Engineer: A tyrosine on a strand, flanked by lysines, marks this site on a bacterial DUF1573 domain-containing protein. The binder is a helical minibinder.

Target sequence: MALLLTTFHCSAIKDTTKEVSQLLLGTNQFDFGQIDKNSKSIATVKIGLYNSGTTPVLILKADTSCKCVKTNFENDEIPPKGTAYLSISIETKELEGPFKKKVYLKTTAKNRVELIKISGNVTD

Starting binder: GEERLERLVEEYLRNRGDGALMDAILDLYIEELYDIAERYMNILEADPNITEELRFFIASMRRIRAQ

In silico complex, binder last:
């Protein structure tokens, strides 16, 4: 007879005060660096979105106040333990000098909204 | 702006529709009107019947503000 003496996990681990994030971003910021607008009219980054949860995550919207920033996601559902990508593009035609832009990503994940900051410097 | 937000808060408290309310608060963040957003989020958090969706949303907005 094998008596399994206890899987007893008596741990007084101090509870973290933050909710565990369901949707994990590969990064929440990206610096495009120098962009020569005469050679690159659009610069793009893909941000990995990992669903660490056990329920699907739906991507609802990705908002910014600047028309110069475009977003695209080919799949609006991320299965449990799955990965999707958010593409963020900056159009440089009407930009000059340093920029900082914000993208608000709204989803059904427990971390309902994520902020992604992009930056760079547009030169001619 | 603030008049529309007040109307949306009243509609939420009456019938618990919260989609347009969350979008209005996001618009305040985009325009960096954080004090206004905070005032209304405090009102919403004081509601003992706050929806789970709105509670998670507000927690995200507070976390984003702090980072």
């Amino acid at each position: 007879m094998a008596l399994l003496l206890t899987t007893f996990h008596c741990s007084a681990i101090k509870d973290t005060t933050k909710e565990v994030s369901q949707l994990l971003l590969g990064t929440n910021q990206f610096d495009f660096g120098q962009i020569d607008k005469n050679s690159k009219s659009i610069a793009t980054v893909k941000i990995g979105l990992y669903n660490s949860g056990t329920t699907p995550v739906l991507i609802l919207k990705a908002d910014t106040s600047c028309k110069c920033v475009k977003t695209n996601f080919e799949n609006d559902e991320i299965p449990p333990k799955g990965t999707a990508y958010l593409s963020i593009s900056i159009e440089t035609k009407e930009l000059e000098g340093p920029f900082k832009k914000k993208v608000y990503l709204k989803t059904t994940a427990k971390n309902r909204v994520e902020l992604i900051k992009i930056s760079g410097n547009v030169t001619d | 702006g603030e008049e529309r937000l007040e109307r949306l808060v009243e509609e939420y408290l009456r019938n618990r529709g919260d989609g347009a309310l969350m979008d209005a608060i996001l618009d305040l963040y985009i325009e960096e009107l954080y004090d206004i957003a905070e005032r209304y989020m405090n009102i919403l958090e004081a509601d003992p019947n706050i929806t789970e969706e709105l509670r998670f949303f507000i927690a995200s907005m507070r976390r984003i503000r702090a980072q």

Analyst: That tyrosine is the target's Y104, between K102 and K106. Every structure and binding effect here is a model prediction, not an experimental finding. Mutations always refer to the binder.

Engineer: First comes L26N, in helix 2, where leucine rests against target Y104 and K106. Is this design stronger or weaker than the running best, our starting binder?

Analyst: Predicted to be much weaker. No reliable bound arrangement emerges. Polar asparagine is probably a poor cover for the tyrosine ring.

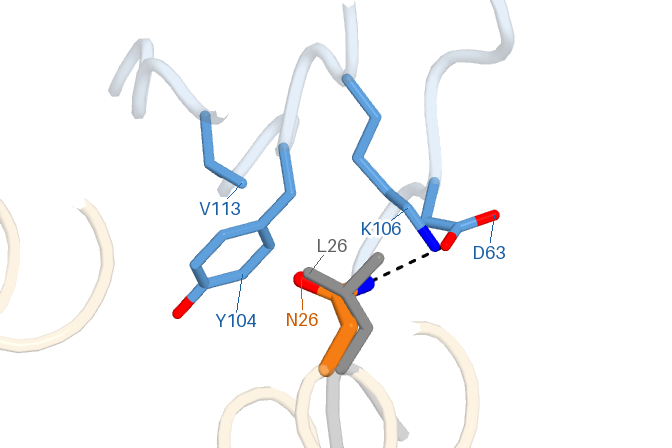
L26N near target D63, Y104, K106 and V113, with the old side chain gray, the new one orange and the target's residues blue. Dashes in these pictures mark polar contacts in a single prediction; only those that persist from model to model count as bonds in the text.

Engineer: Next, D23Q with S60E. D23 forms salt bridges to target K61 and K106; S60, in helix 4, hydrogen-bonds to the target backbone at R112 and V113. True or false: predicted binding falls below the running best.

Analyst: True, far below. Q23 reaches those lysines with hydrogen bonds only, while E60 loses the backbone bonds and sits near the target's like-charged E114. Either change could hurt.

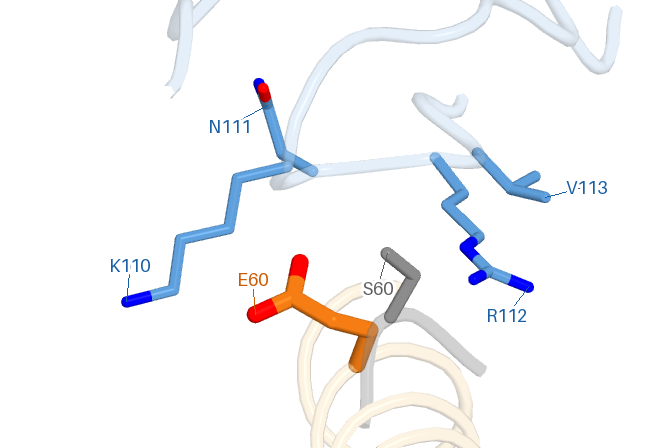
S60E beside target K110, N111, R112 and V113.

Engineer: After S60H alone, replacing that backbone-bonding serine, does the binder bind more or less avidly?

Analyst: Much less avidly, the model suggests. Histidine keeps a bond to target V113 and touches N111, but loses the bond to R112. The ring seems too bulky here.

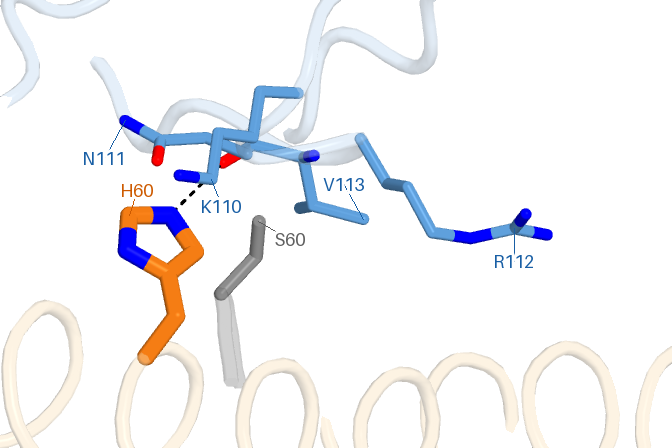
S60H beside target K110, N111, R112 and V113.

Engineer: Now E32I with R63L. Loop residue E32 grazes target K102; R63, in helix 4, bonds to the backbone of target V113 and pairs with E114. Does association become less stable?

Analyst: Yes, far less stable in the prediction, with no trustworthy pose. Leucine cannot supply arginine's polar contacts, a plausible cause, though E32I may share the blame.

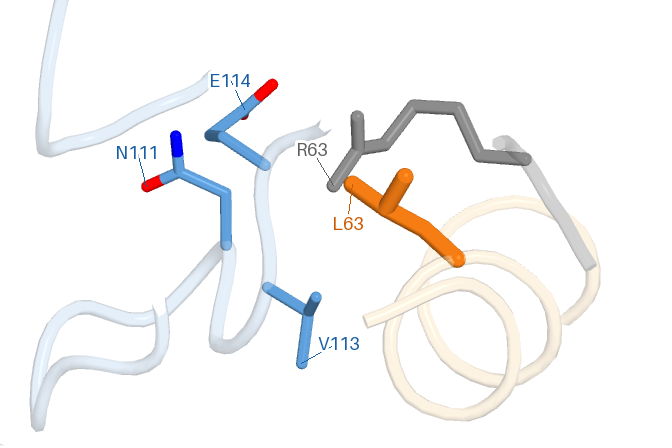
R63L laid onto the earlier pose, near target N111, V113 and E114.

Engineer: I64, in helix 4, nestles against target Y104, V113, E114 and L115. Would I64G be a step backward?

Analyst: Yes, predicted binding worsens sharply, and the model finds no dependable placement. Glycine probably leaves a hole in the hydrophobic contact and may loosen the helix.

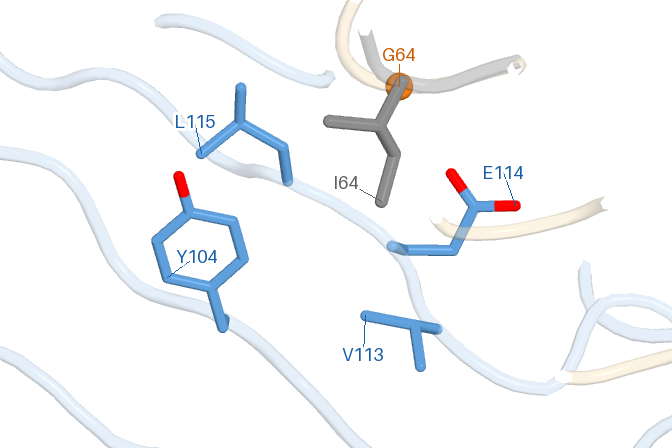
I64G laid onto the earlier pose, near target Y104, V113, E114 and L115.

Engineer: S60T adds a methyl to the serine that bonds to the target backbone. Stronger or weaker?

Analyst: Much weaker, as computed. Threonine only brushes target N111 and V113, without the backbone bonds. Its branch likely stops the hydroxyl from settling where serine's does.

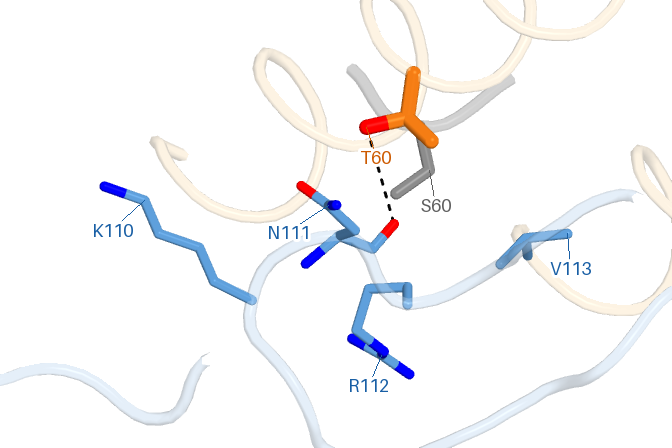
S60T beside target K110, N111, R112 and V113.

Engineer: Take Y29F with I36R. Y29, in helix 2, lies against target Y104; I36, in helix 3, has no lasting target contact. True or false: the binder no longer binds as well.

Analyst: False; it is predicted to bind better, and both mutations carry forward. F29 still meets Y104, and R36 stays off the interface. Binder I30 gains contact with target D63, and F56 with K110, but those also appear in poorer designs. The contacts don't explain the gain or say which mutation earns it.

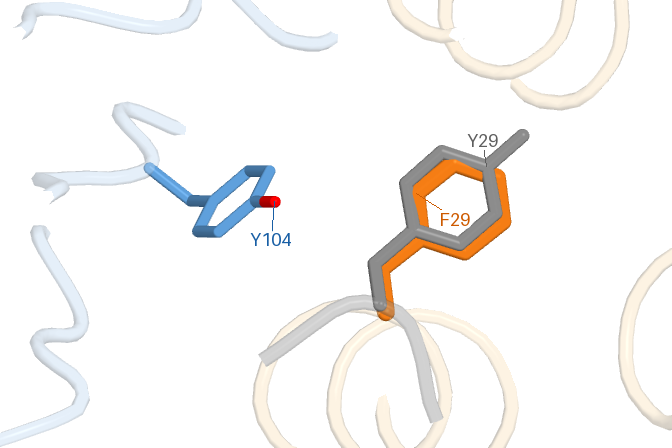
Y29F beside target Y104.

Engineer: F56, in helix 4, now leans on target V20, K110 and R112. After F56N, is binding more or less avid?

Analyst: Less avid, by the prediction. Asparagine hardly reaches K110 and R112 and leaves V20. A broad ring probably suits the valine and the carbon stems of those basic side chains.

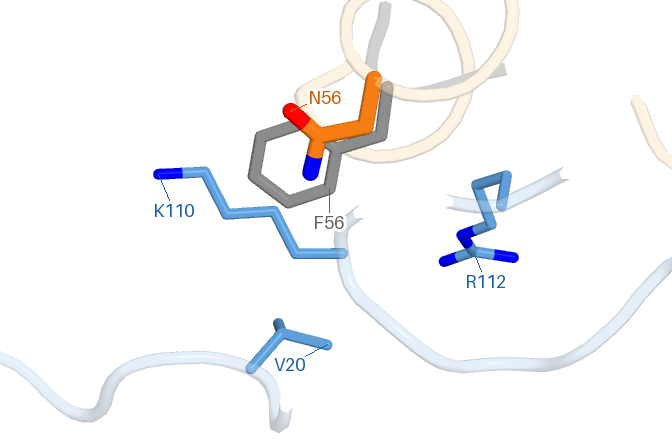
F56N near target V20, K110 and R112.

Engineer: Then L26I with F57Y. L26 touches target Y104; F57, in helix 4, touches R112 and V113. Does association become less stable?

Analyst: Yes, modelled stability drops. Both replacements keep those contacts and add target K106, but binder D23 now lies near the like-charged target D63. Repulsion or altered fit may matter; the contacts don't settle it.

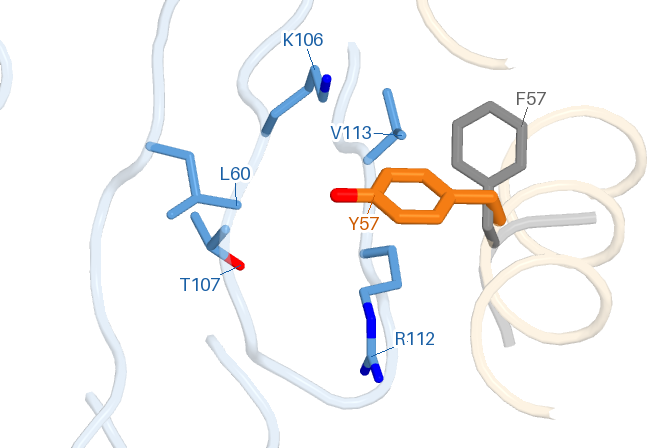
F57Y among target L60, K106, T107, R112 and V113.

Engineer: Consider L26E with I30L. Both sit in helix 2 against target Y104, with I30 also meeting D63 and S65. A step backward?

Analyst: Yes, a large predicted one, with no convincing pose. Burying a charge against the ring is probably costly, in keeping with L26N, but I30L's share is unknown.

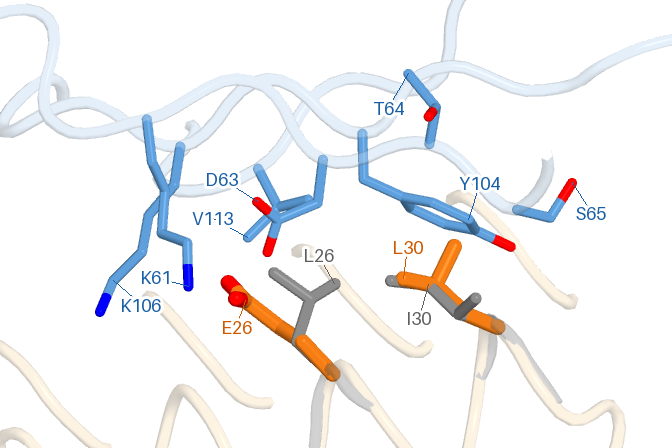
L26E and I30L laid onto the earlier pose, near target K61, D63, S65, Y104 and K106.

Engineer: F29M changes the phenylalanine lying against target Y104. Stronger or weaker?

Analyst: Far weaker in the model. Methionine scarcely touches Y104, suggesting that a flexible chain cannot replace the flat ring of tyrosine or phenylalanine.

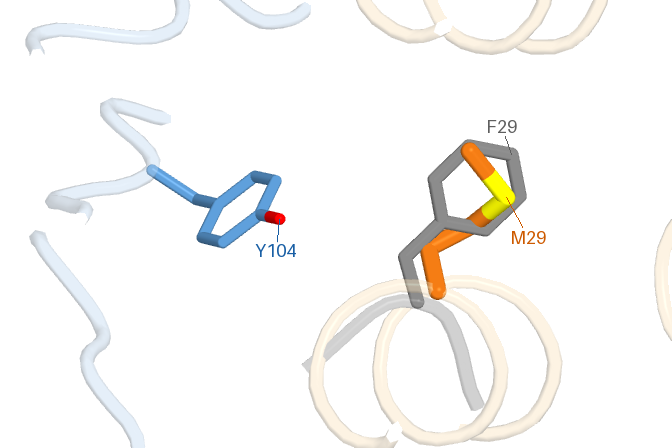
F29M beside target Y104.

Engineer: Next is M22E, in helix 2, where methionine now only skims target K106. True or false: the binder no longer binds as well.

Analyst: False; predicted binding improves, and this becomes the running best. E22 lies along K106 and forms salt bridges to it and to target R112, while binder E53 gains a backbone hydrogen bond with R112. An acid appears to suit this positive patch.

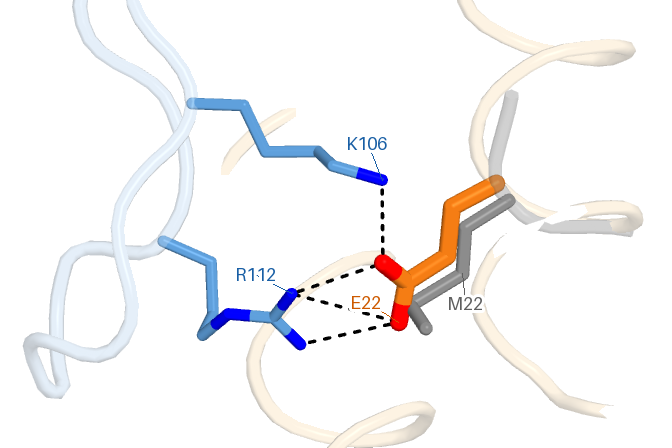
M22E beside target K106 and R112.

Engineer: Now L13E in helix 1 and G17D in the following loop. Neither original residue has a persistent target contact. More or less avid?

Analyst: More avid, the prediction says, so both are kept. The new residues also stay clear of the target, so contacts offer no explanation. Extra negative charge may complement the basic site from a distance.

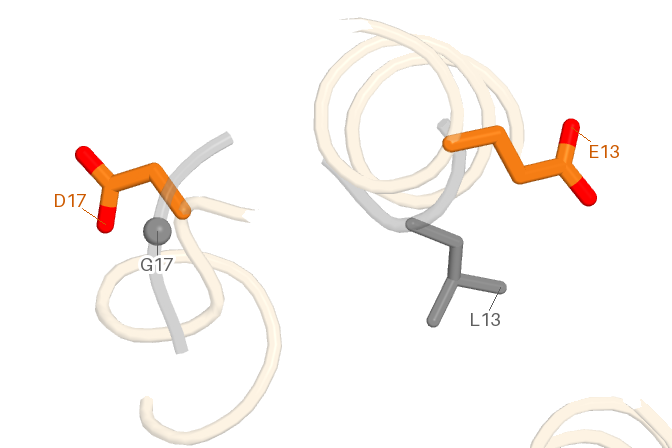
L13E and G17D, with the old binder laid onto the new pose and no target residue close enough to draw.

Engineer: E52D and S60I come together in helix 4. E52 grazes target V20, and S60 still bonds to the backbone of R112 and V113. Does association become less stable?

Analyst: Yes, the computed loss is large. D52 drifts out of contact, and I60 touches target N111 and V113 without hydrogen bonding. Binder E22 also loses its salt bridge to K106, and D23 its bridge to K61. The other serine replacements make S60I the likelier cause.

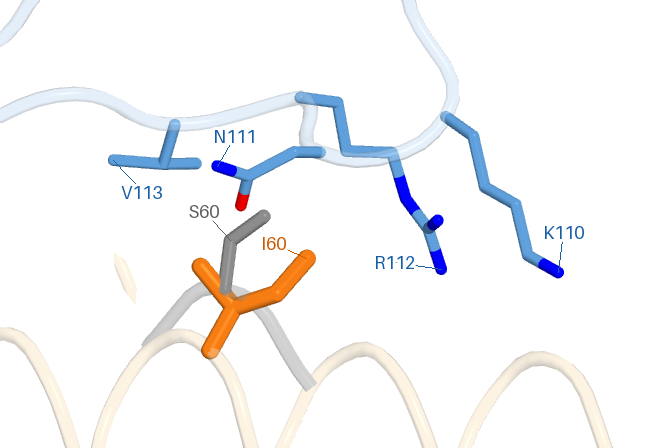
S60I beside target K110, N111, R112 and V113.

Engineer: What about D23Y with I30Y? D23 pairs with target K61 and K106; I30 contacts D63, S65 and Y104. A step backward?

Analyst: Yes, predicted binding worsens. Y23 touches K61 but forms no salt bridges, and Y30 meets target T64 and S65, leaving Y104. Either loss could outweigh the new bridge from binder E32 to target K102.

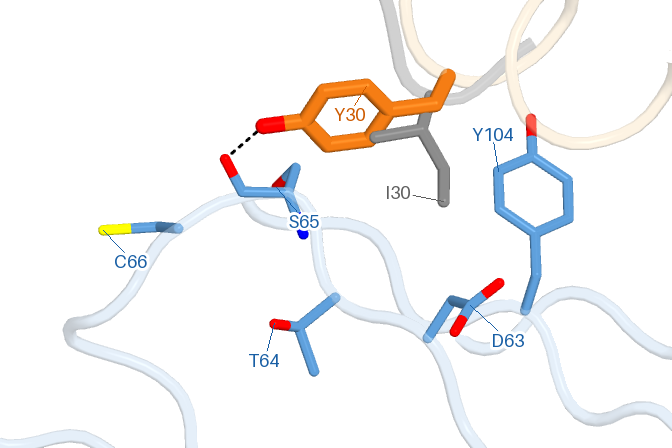
I30Y near target D63, T64, S65, C66 and Y104.

Engineer: S60E alone replaces the serine bonded to the backbone of target R112 and V113. Stronger or weaker than the running best?

Analyst: Predicted to be much weaker. Glutamate rests on target N111 and makes no backbone bonds. As with histidine, threonine and isoleucine, there seems to be too little room for more than serine.

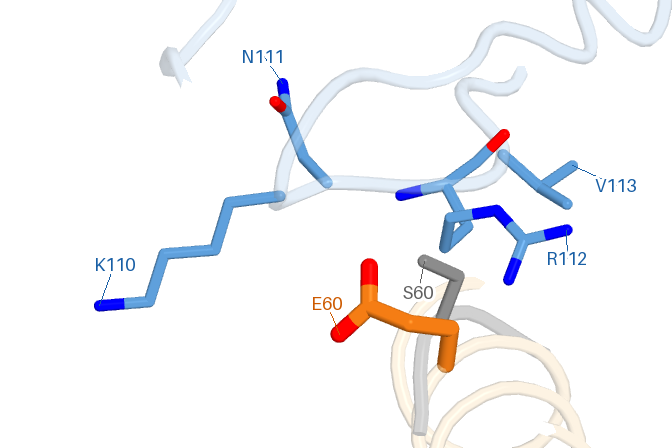
S60E beside target K110, N111, R112 and V113.

Engineer: Which design is best overall?

Analyst: The one carrying L13E, G17D, M22E, Y29F and I36R. It is predicted to bind far better than the start, with a confidently modelled interface.

Final binder: GEERLERLVEEYERNRDDGALEDAILDLFIEELYDRAERYMNILEADPNITEELRFFIASMRRIRAQ

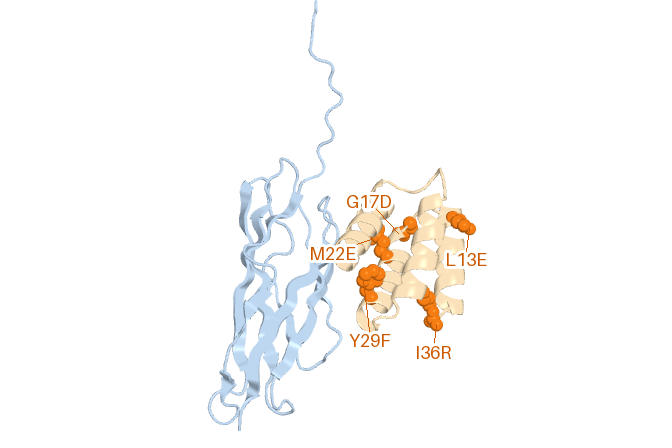
The final complex, with the target pale blue, the binder pale orange and the side chains that differ from the start as orange spheres.

Engineer: So what does this target want?

Analyst: The predictions favor nonpolar cover for target Y104: binder L26, an aromatic ring at 29, and I64, which also reaches V113 and L115. They favor a ring at binder 56 and, especially, serine at 60 against the backbone of target R112 and V113. Acids at binder 22 and 23 suit the target's K61, K106 and R112. Keeping binder D23, I30, F57 and R63 looks sensible, though each changes only alongside another mutation. The predictions argue against polar residues at 26, glycine at 64, trading away the rings at 29 or 56, and anything bulkier than serine at 60.